Q: The target is a bacterial cupin type-1 domain-containing protein, or possibly one domain of it. Its sequence is: MRGTLALAFVIAQATAFAQSPAATPAIDIPKADLEATLARAPAAGVMDQQIRVVDIGKYNVAVGVLHRAAKAKHTAISHAQVTEVYHILQGSGMLVTGGAIVDATPVAPDSETAKVLVGPSTTGPSIRNGRTRKVSPGDTIVIPPGVAHWFTSVDDDMNYLVVRVDADHVLPAGYVNPALKK

The starting design is a 72-residue minibinder: SEKESELEELEEQLEDLIEQLQKQPDKNSLESQQIRDNIIIVMKEIAKVNGGDPASEKQKKLKIAAILLLLS

A model of the two together, with the target as the first chain:
């Protein structure tokens, strides 16, 4: 009797740890939405577009895509409150992470870039004392908040998926890219 | 020359970006902001490569067109 009650109590505690409230439904982002966004990328410059910002309660998860024209001038940036996960789809280039942004200035807080895409950020022309390596299709890079990052060169036009983890809710929950609305 | 070739490439990029911004249906979108940011970057690069030389007539026309769009 005592052993049975103790086992039941342990099972109830384990059951409580294993059980969660009903989860938010999965959110689908079909590749067609990513491809349509990338298809609008300019022949010149960098395009960084948010597709969705999904509110999962404790934090937001954002999914976007980024296109870098090979001949674009690439700038350095650091995000104070957002983690980025890059997954390279096409193209290759040289990525610098860490170090210090040269001639750092704030991204304007009232810009769409700060409000919609990346949150409070600091930008500049380059990084000193960072770690440089080549990135290629299939690579995944996790860039924590505060870590400077900069593509010094891009060999061919580069496309990558960007997942943004927004622990501080600085991105607009429920965002849907207006260009994808019918 | 290498400078002239680089300026021609940058001027083509600026022209393409101006056309893209003109075609945007929503000038306040994130996409429009990204195009404006690219325009600013390319204009700064043209000034840097030009190195203080007088702007060409093409550069002046592109700069005016870009500024009018950025102000809208």
């Amino acid at each position: 009797m005592r052993g049975t009650l103790a086992l039941a109590f342990v099972i109830a505690q384990a059951t409580a740890f294993a059980q969660s409230p009903a989860a938010t439904p999965a959110i689908d982002i079909p590749k067609a939405d990513l491809e349509a966004t990338l298809a609008r990328a300019p022949a010149a410059g960098v395009m960084d577009q948010q597709i969705r910002v999904v509110d999962i309660g404790k934090y937001n998860v954002a999914v976007g895509v980024l296109h870098r024209a090979a001949k674009a001038k690439h700038t350095a940036i650091s995000h104070a409150q957002v983690t980025e996960v890059y997954h390279i789809l096409q193209g290759s280039g040289m990525l610098v992470t860490g170090g210090a942004i040269v001639d750092a200035t704030p991204v304007a807080p009232d810009s769409e870039t700060a409000k919609v895409l990346v949150g409070p950020s600091t930008t500049g022309p380059s990084i000193r004392n960072g770690r440089t390596r080549k990135v290629s299709p299939g690579d995944t890079i996790v860039i924590p908040p505060g870590v400077a990052h900069w593509f010094t060169s891009v060999d061919d036009d580069m496309n990558y998926l960007v997942v943004r983890v927004d622990a501080d809710h600085v991105l607009p929950a429920g965002y849907v890219n207006p260009a994808l609305k019918k | 020359s290498e400078k002239e070739s680089e300026l021609e490439e940058l001027e083509e990029q600026l022209e393409d970006l101006i056309e893209q911004l003109q075609k945007q249906p929503d000038k306040n979108s994130l996409e429009s902001q990204q195009i404006r940011d690219n325009i600013i970057i390319v204009m700064k690069e043209i000034a840097k490569v030009n190195g203080g030389d007088p702007a060409s007539e093409k550069q002046k026309k592109l700069k005016i067109a870009a500024i009018l769009l950025l102000l809208s």

Where does it sit, and how are variants judged?

A: Binder helices 1 and 2 face three stretches of the target: Arg40 to Gln50, a loop carrying Lys71 and Lys73, and a helical region around Glu112. Every effect described rests on how a structure prediction model rates the interface, so structures and outcomes alike are computed, not measured. Each variant is made from the running best and compared with it.

Q: What does E9I+E45N do to the starting design?

A: Binder Glu9, on helix 1, forms a salt bridge with target Lys71, while binder Glu45, on helix 2, lies against target Lys73. Predicted binding is weaker. The variant cannot be placed reliably. Removing acids beside lysines plausibly costs attraction, but neither mutation can be blamed alone.

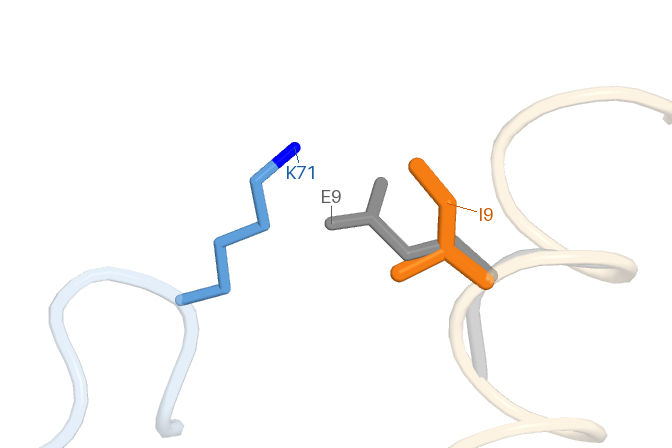
E9I is laid onto the earlier pose near target Lys71, with the old side chain gray, the new one orange and target residues blue. These views use one predicted model apiece and draw its polar contacts as dashes; the text goes by what most predictions agree on, which may be fewer bonds.

Q: And E9S+Q34R?

A: Besides the bridging Glu9, this replaces binder Gln34, which hydrogen-bonds to target Thr113 and the backbone of target Asp48. The variant ranks far lower. Its pose is uncertain; serine may be too short to reach the lysine, and arginine may fit poorly where glutamine's amide sits.

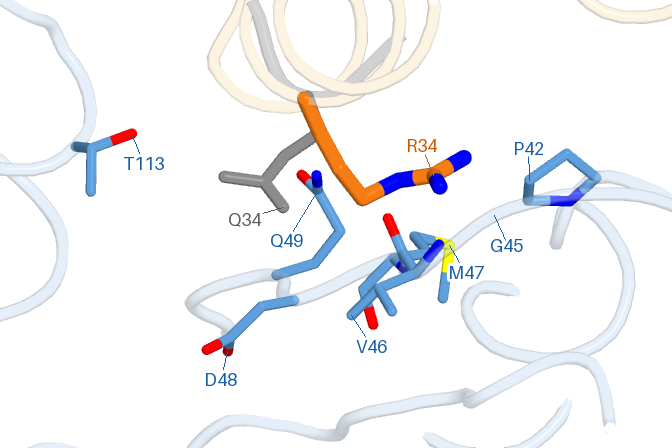
Q34R is overlaid on the earlier pose, with target Asp48, Gln49 and Thr113 among its neighbours.

Q: What about L17F?

A: Binder Leu17, on helix 1, rests against target loop residues Pro42 and Ala44. Computed binding goes down sharply. No dependable pose emerges, though a rigid ring may be too bulky here.

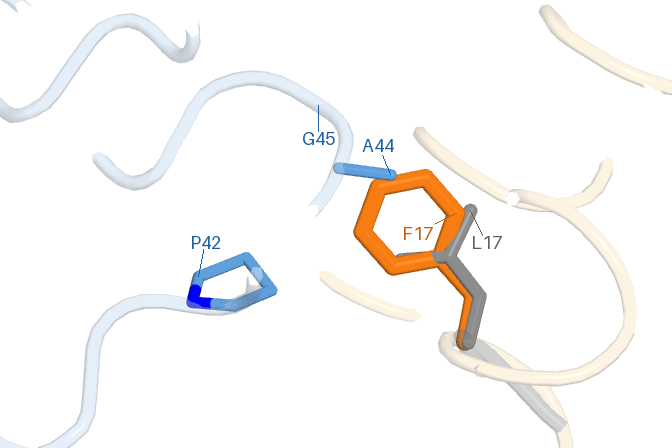
L17F is superimposed on the earlier pose beside target Pro42, Ala44 and Gly45.

Q: How does E9H fare?

A: This changes only Glu9, the partner of target Lys71. Predicted binding is much weaker. The new contacts are unknown, but histidine lacks a negative charge, as do the other replacements here, which suggests the salt bridge matters.

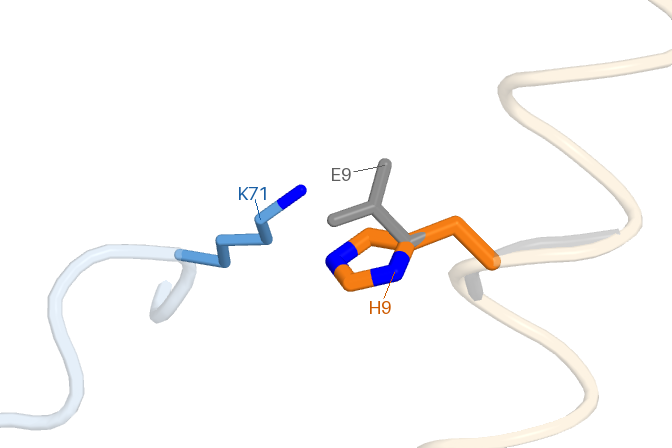
E9H is placed on the earlier pose next to target Lys71.

Q: What happens with Q33E?

A: Binder Gln33, on helix 2, touches target Glu112. The mutation is predicted to strengthen binding greatly, and this becomes the running best. Glu33 contacts target Ser111 and Glu112, hydrogen-bonding to the backbone of Glu112 and Thr113 and to the Thr113 side chain. Backbone NH groups near the start of a helix welcome a carboxylate, which may explain why an acid suits a spot beside another acid. Binder Glu31 meanwhile stops packing against target Arg40.

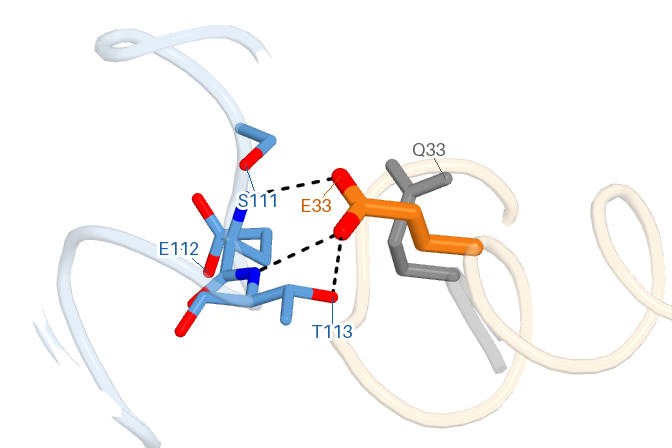
Q33E is shown with target Ser111, Glu112 and Thr113.

Q: With Glu33 in place, what does D16L do?

A: Binder Asp16, on helix 1, hydrogen-bonds to the backbone of target Ala44. Computed binding goes up substantially, so Leu16 is kept. It trades that bond for contact with target Ala43 and Ala44, whose methyl groups probably suit a nonpolar partner. Binder Lys48 also no longer sits close to target Lys73, perhaps easing repulsion.

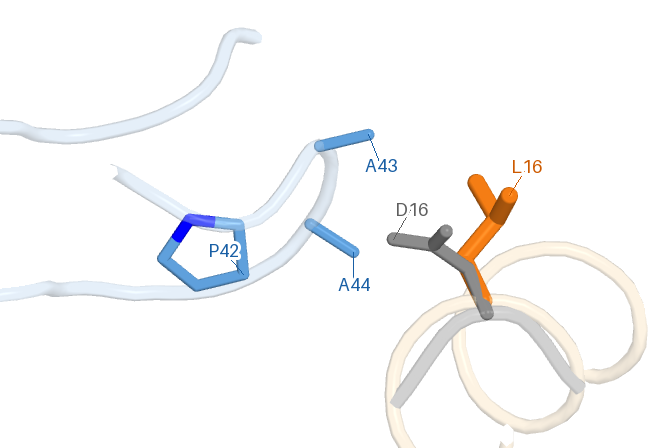
D16L appears beside target Pro42, Ala43 and Ala44.

Q: And L17V+Q20V?

A: In the running best, binder Leu17 touches target Ala44, and binder Gln20, one turn along, touches target Pro42. The predicted effect is negative. Each valine keeps the same partner, so the contacts do not explain it. Valine's poor helix-forming tendency could contribute.

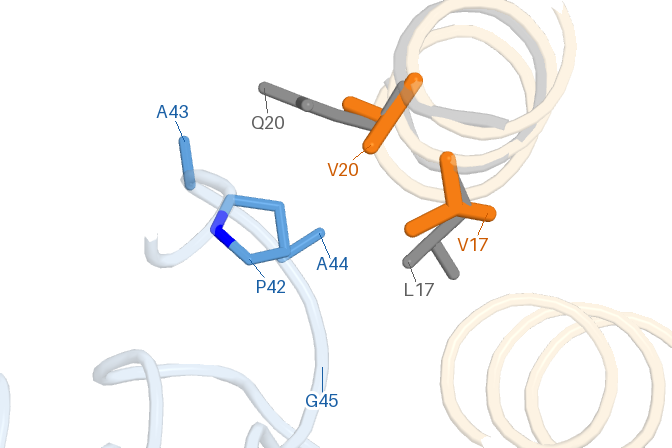
L17V+Q20V is drawn against the target loop from Pro42 to Gly45.

Q: What comes of Q20S+E31L?

A: Gln20 lies against target Pro42, and Glu31, on helix 2, has a salt bridge to target Arg40. The variant ranks higher, and both mutations are carried forward. Ser20 still meets Pro42, Leu31 settles against target Arg40 and Met47, and binder Ile35 now reaches Pro42. Added nonpolar contact may outweigh the lost bridge, although the two mutations' shares cannot be separated.

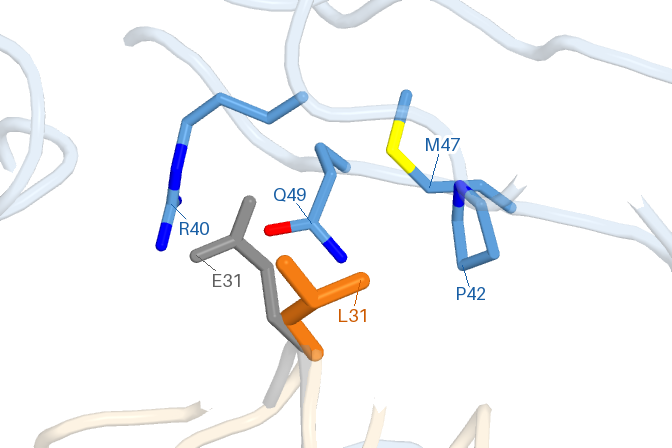
E31L is shown among target Arg40, Pro42, Met47 and Gln49.

Q: What does L17K do?

A: Leu17 leans on target Ala44. Predicted binding is far weaker. There is no trustworthy pose to inspect, but a charge would probably be costly to shield from water against this nonpolar loop.

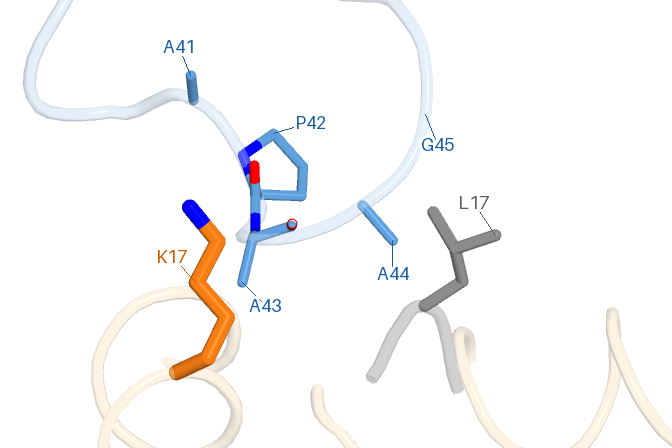
L17K is laid onto the earlier pose alongside target Ala41 to Gly45.

Q: How about L30A+L31M?

A: Binder Leu30, on helix 2, nestles among target Gln49, Glu112, Thr113 and Leu117, while Leu31 touches target Arg40 and Met47. Computed binding goes down. Ala30 retains only Glu112, whereas Met31 keeps its partners and adds target Pro42 and Gln49. The space left by shrinking Leu30 is a plausible cause.

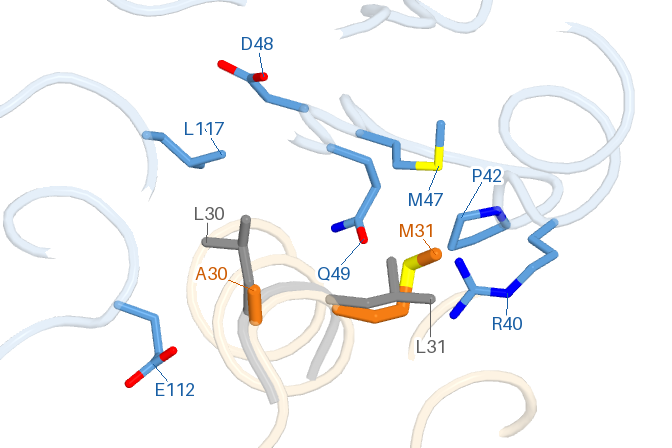
L30A+L31M appears with target residues including Arg40, Met47, Gln49, Glu112 and Leu117.

Q: And L31M alone?

A: Again Leu31 starts against target Arg40 and Met47. Predicted binding is essentially unchanged, and leucine stays. Methionine's extra reach to target Pro42 and Gln49 brings no evident benefit. This also points to L30A as the source of the previous loss.

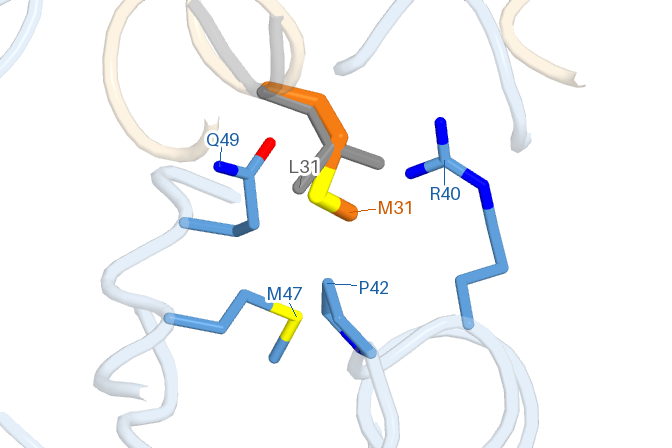
L31M is drawn with target Arg40, Pro42, Met47 and Gln49.

Q: What is the effect of E45Y?

A: In the running best, Glu45 both touches target Lys73 and forms a salt bridge with it. The variant ranks about the same and is not adopted. Tyr45 still lies against the lysine, so a ring along its carbon chain may compensate for the lost charge pairing.

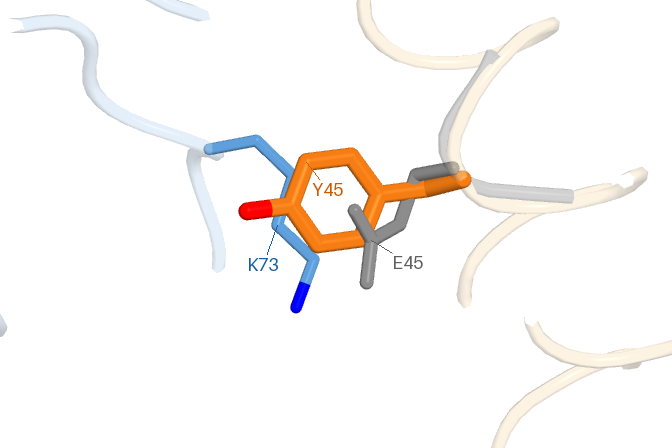
E45Y is shown beside target Lys73.

Q: What about L16Y+N38S?

A: Leu16 covers target Ala43 and Ala44. Binder Asn38, on helix 2, touches target Gly45 and hydrogen-bonds to the backbone of target Val46. The pair is predicted to weaken binding. Tyr16 keeps only Ala43, and Ser38 merely grazes Gly45 and Val46, without the hydrogen bond. Either loss, or both, could be responsible.

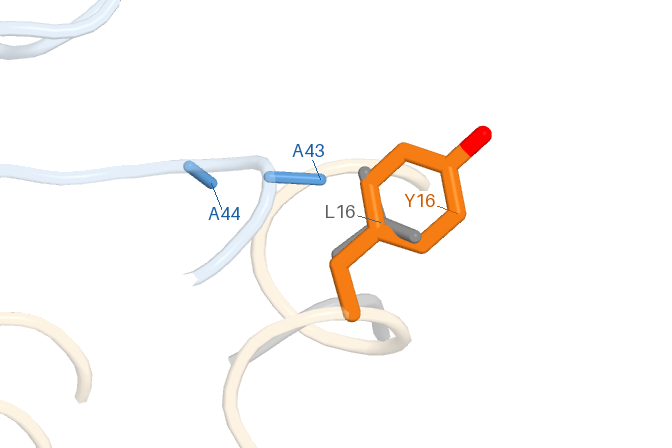
L16Y appears next to target Ala43 and Ala44.

Q: How does L17E compare?

A: The leucine being replaced contacts target Ala44. The predicted effect is strongly negative. Glu17 touches target Pro42 and Ala44 and hydrogen-bonds to the Gly45 backbone, and binder Gln34 gains target Met47. However, binder Ser20 and Ile35 lose Pro42, and binder Leu31 loses target Arg40. Accommodating the charge seems to disturb neighbouring packing.

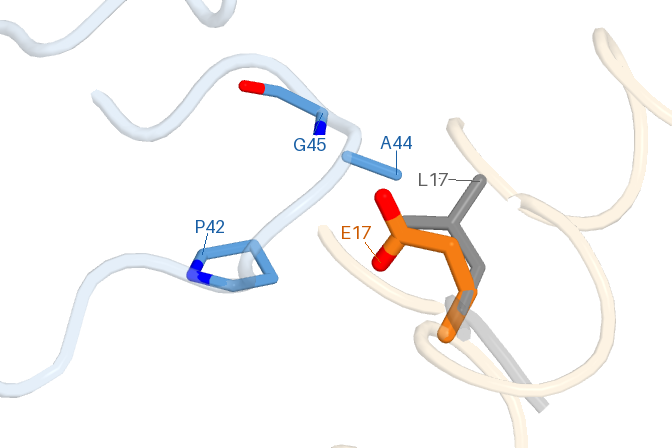
L17E is shown with target Pro42, Ala44 and Gly45.

Q: And S20L?

A: Ser20 sits against target Pro42. This variant ranks lower. Leu20 keeps that contact, but binder Leu16, Leu30 and Leu31 lose target Ala43, Thr113 and Arg40, respectively. The larger side chain may nudge the binder out of position.

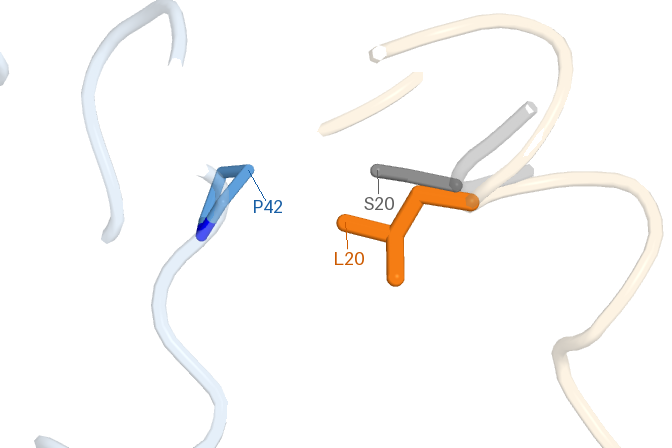
S20L is drawn beside target Pro42.

Q: What does E33M do?

A: Glu33 touches target Ser111 and hydrogen-bonds to target Glu112 and Thr113. Predicted binding is weaker. Met33 only brushes Glu112, and binder Leu30 loses Thr113. Methionine cannot reproduce the carboxylate's hydrogen bonds, which supports their importance.

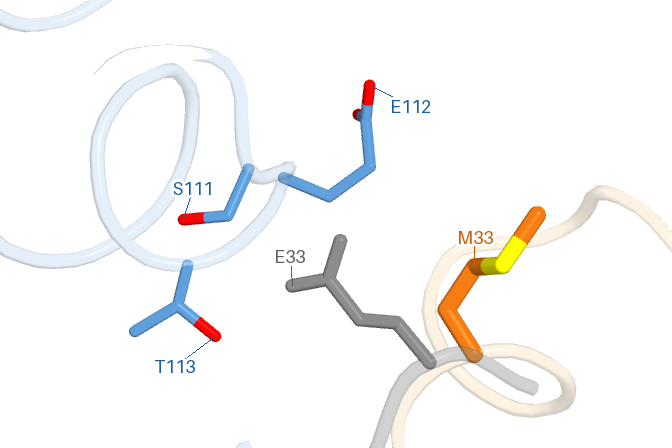
E33M appears with target Ser111, Glu112 and Thr113.

Q: What happens with L17W+E45Q?

A: Leu17 meets target Ala44, and Glu45 pairs with target Lys73. Computed binding goes down steeply. Trp17 spreads over target Pro42, Ala44, Gly45 and Met47, while Gln45 scarcely reaches Lys73. Binder Leu31 and Gln34 gain target Ala41 and Met47, respectively, but binder Gln13 loses target Ala44 and Lys71, including a hydrogen bond to the lysine's backbone. Crowding by the ring would fit the L17F result, though E45Q may contribute.

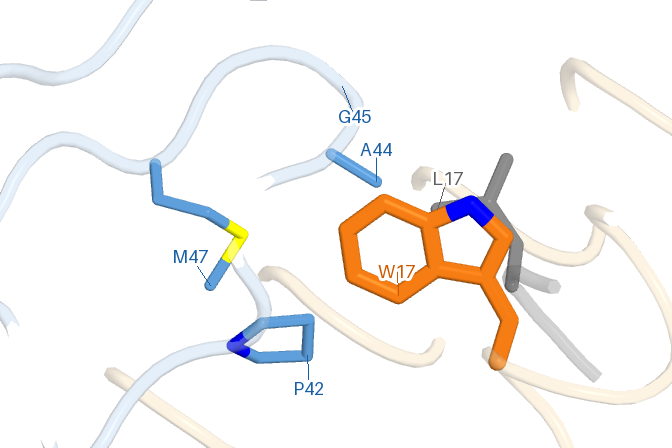
L17W is shown among target Pro42, Ala44, Gly45 and Met47.

Q: And E45F?

A: This replaces the glutamate bridging to target Lys73. The predicted effect is roughly neutral, so Glu45 remains. Phe45 rests on the lysine, which binder Leu10 now touches too. As with tyrosine, packing may substitute for the salt bridge.

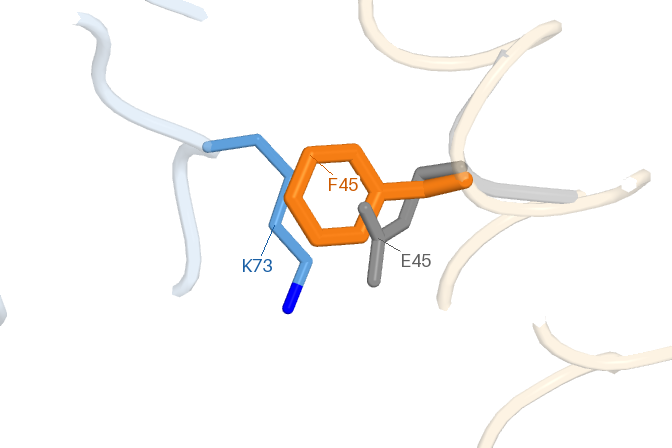
E45F is drawn next to target Lys73.

Q: Which design ranks highest overall?

A: The one carrying D16L+Q20S+E31L+Q33E. Its predicted binding is far stronger than the starting design's, and its interface is modelled with confidence. Its sequence is: SEKESELEELEEQLELLIESLQKQPDKNSLLSEQIRDNIIIVMKEIAKVNGGDPASEKQKKLKIAAILLLLS

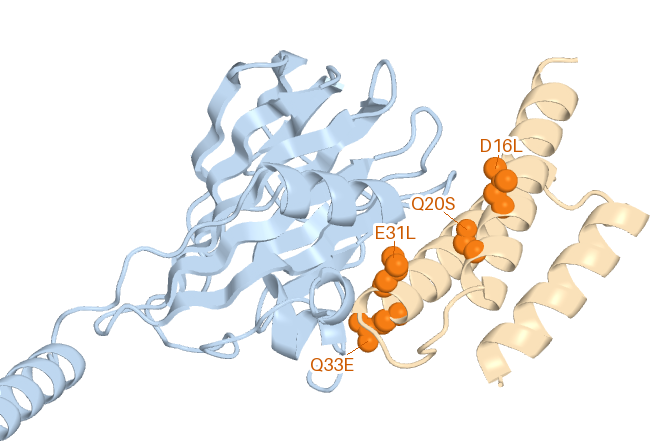
The whole final complex has the target in pale blue and the binder in pale orange, with side chains that differ from the start as orange spheres.

Q: What does this target want from a binder?

A: The predictions most clearly favor glutamate at binder position 33, accepting hydrogen bonds from target Glu112 and Thr113, and leucine at 16, covering target Ala43 and Ala44. They favor leucine at 17 against the same loop, and at 30 reaching toward target Leu117. A small serine at 20 together with a nonpolar residue at 31 is also preferred, with leucine and methionine about equal there.

On the polar side, they favor keeping binder Glu9 opposite target Lys71. Binder Gln13, Gln34 and Asn38 hydrogen-bond to the target backbone and look worth retaining, although no variant isolates them. Position 45 is more tolerant, accepting glutamate, tyrosine or phenylalanine against target Lys73.

The predictions disfavor charged or aromatic residues at 17, leucine at 20, alanine at 30, and loss of the acid at 9 or 33. They also warn against judging a side chain by its own contacts, since it can touch more of the target while its neighbours lose their hold.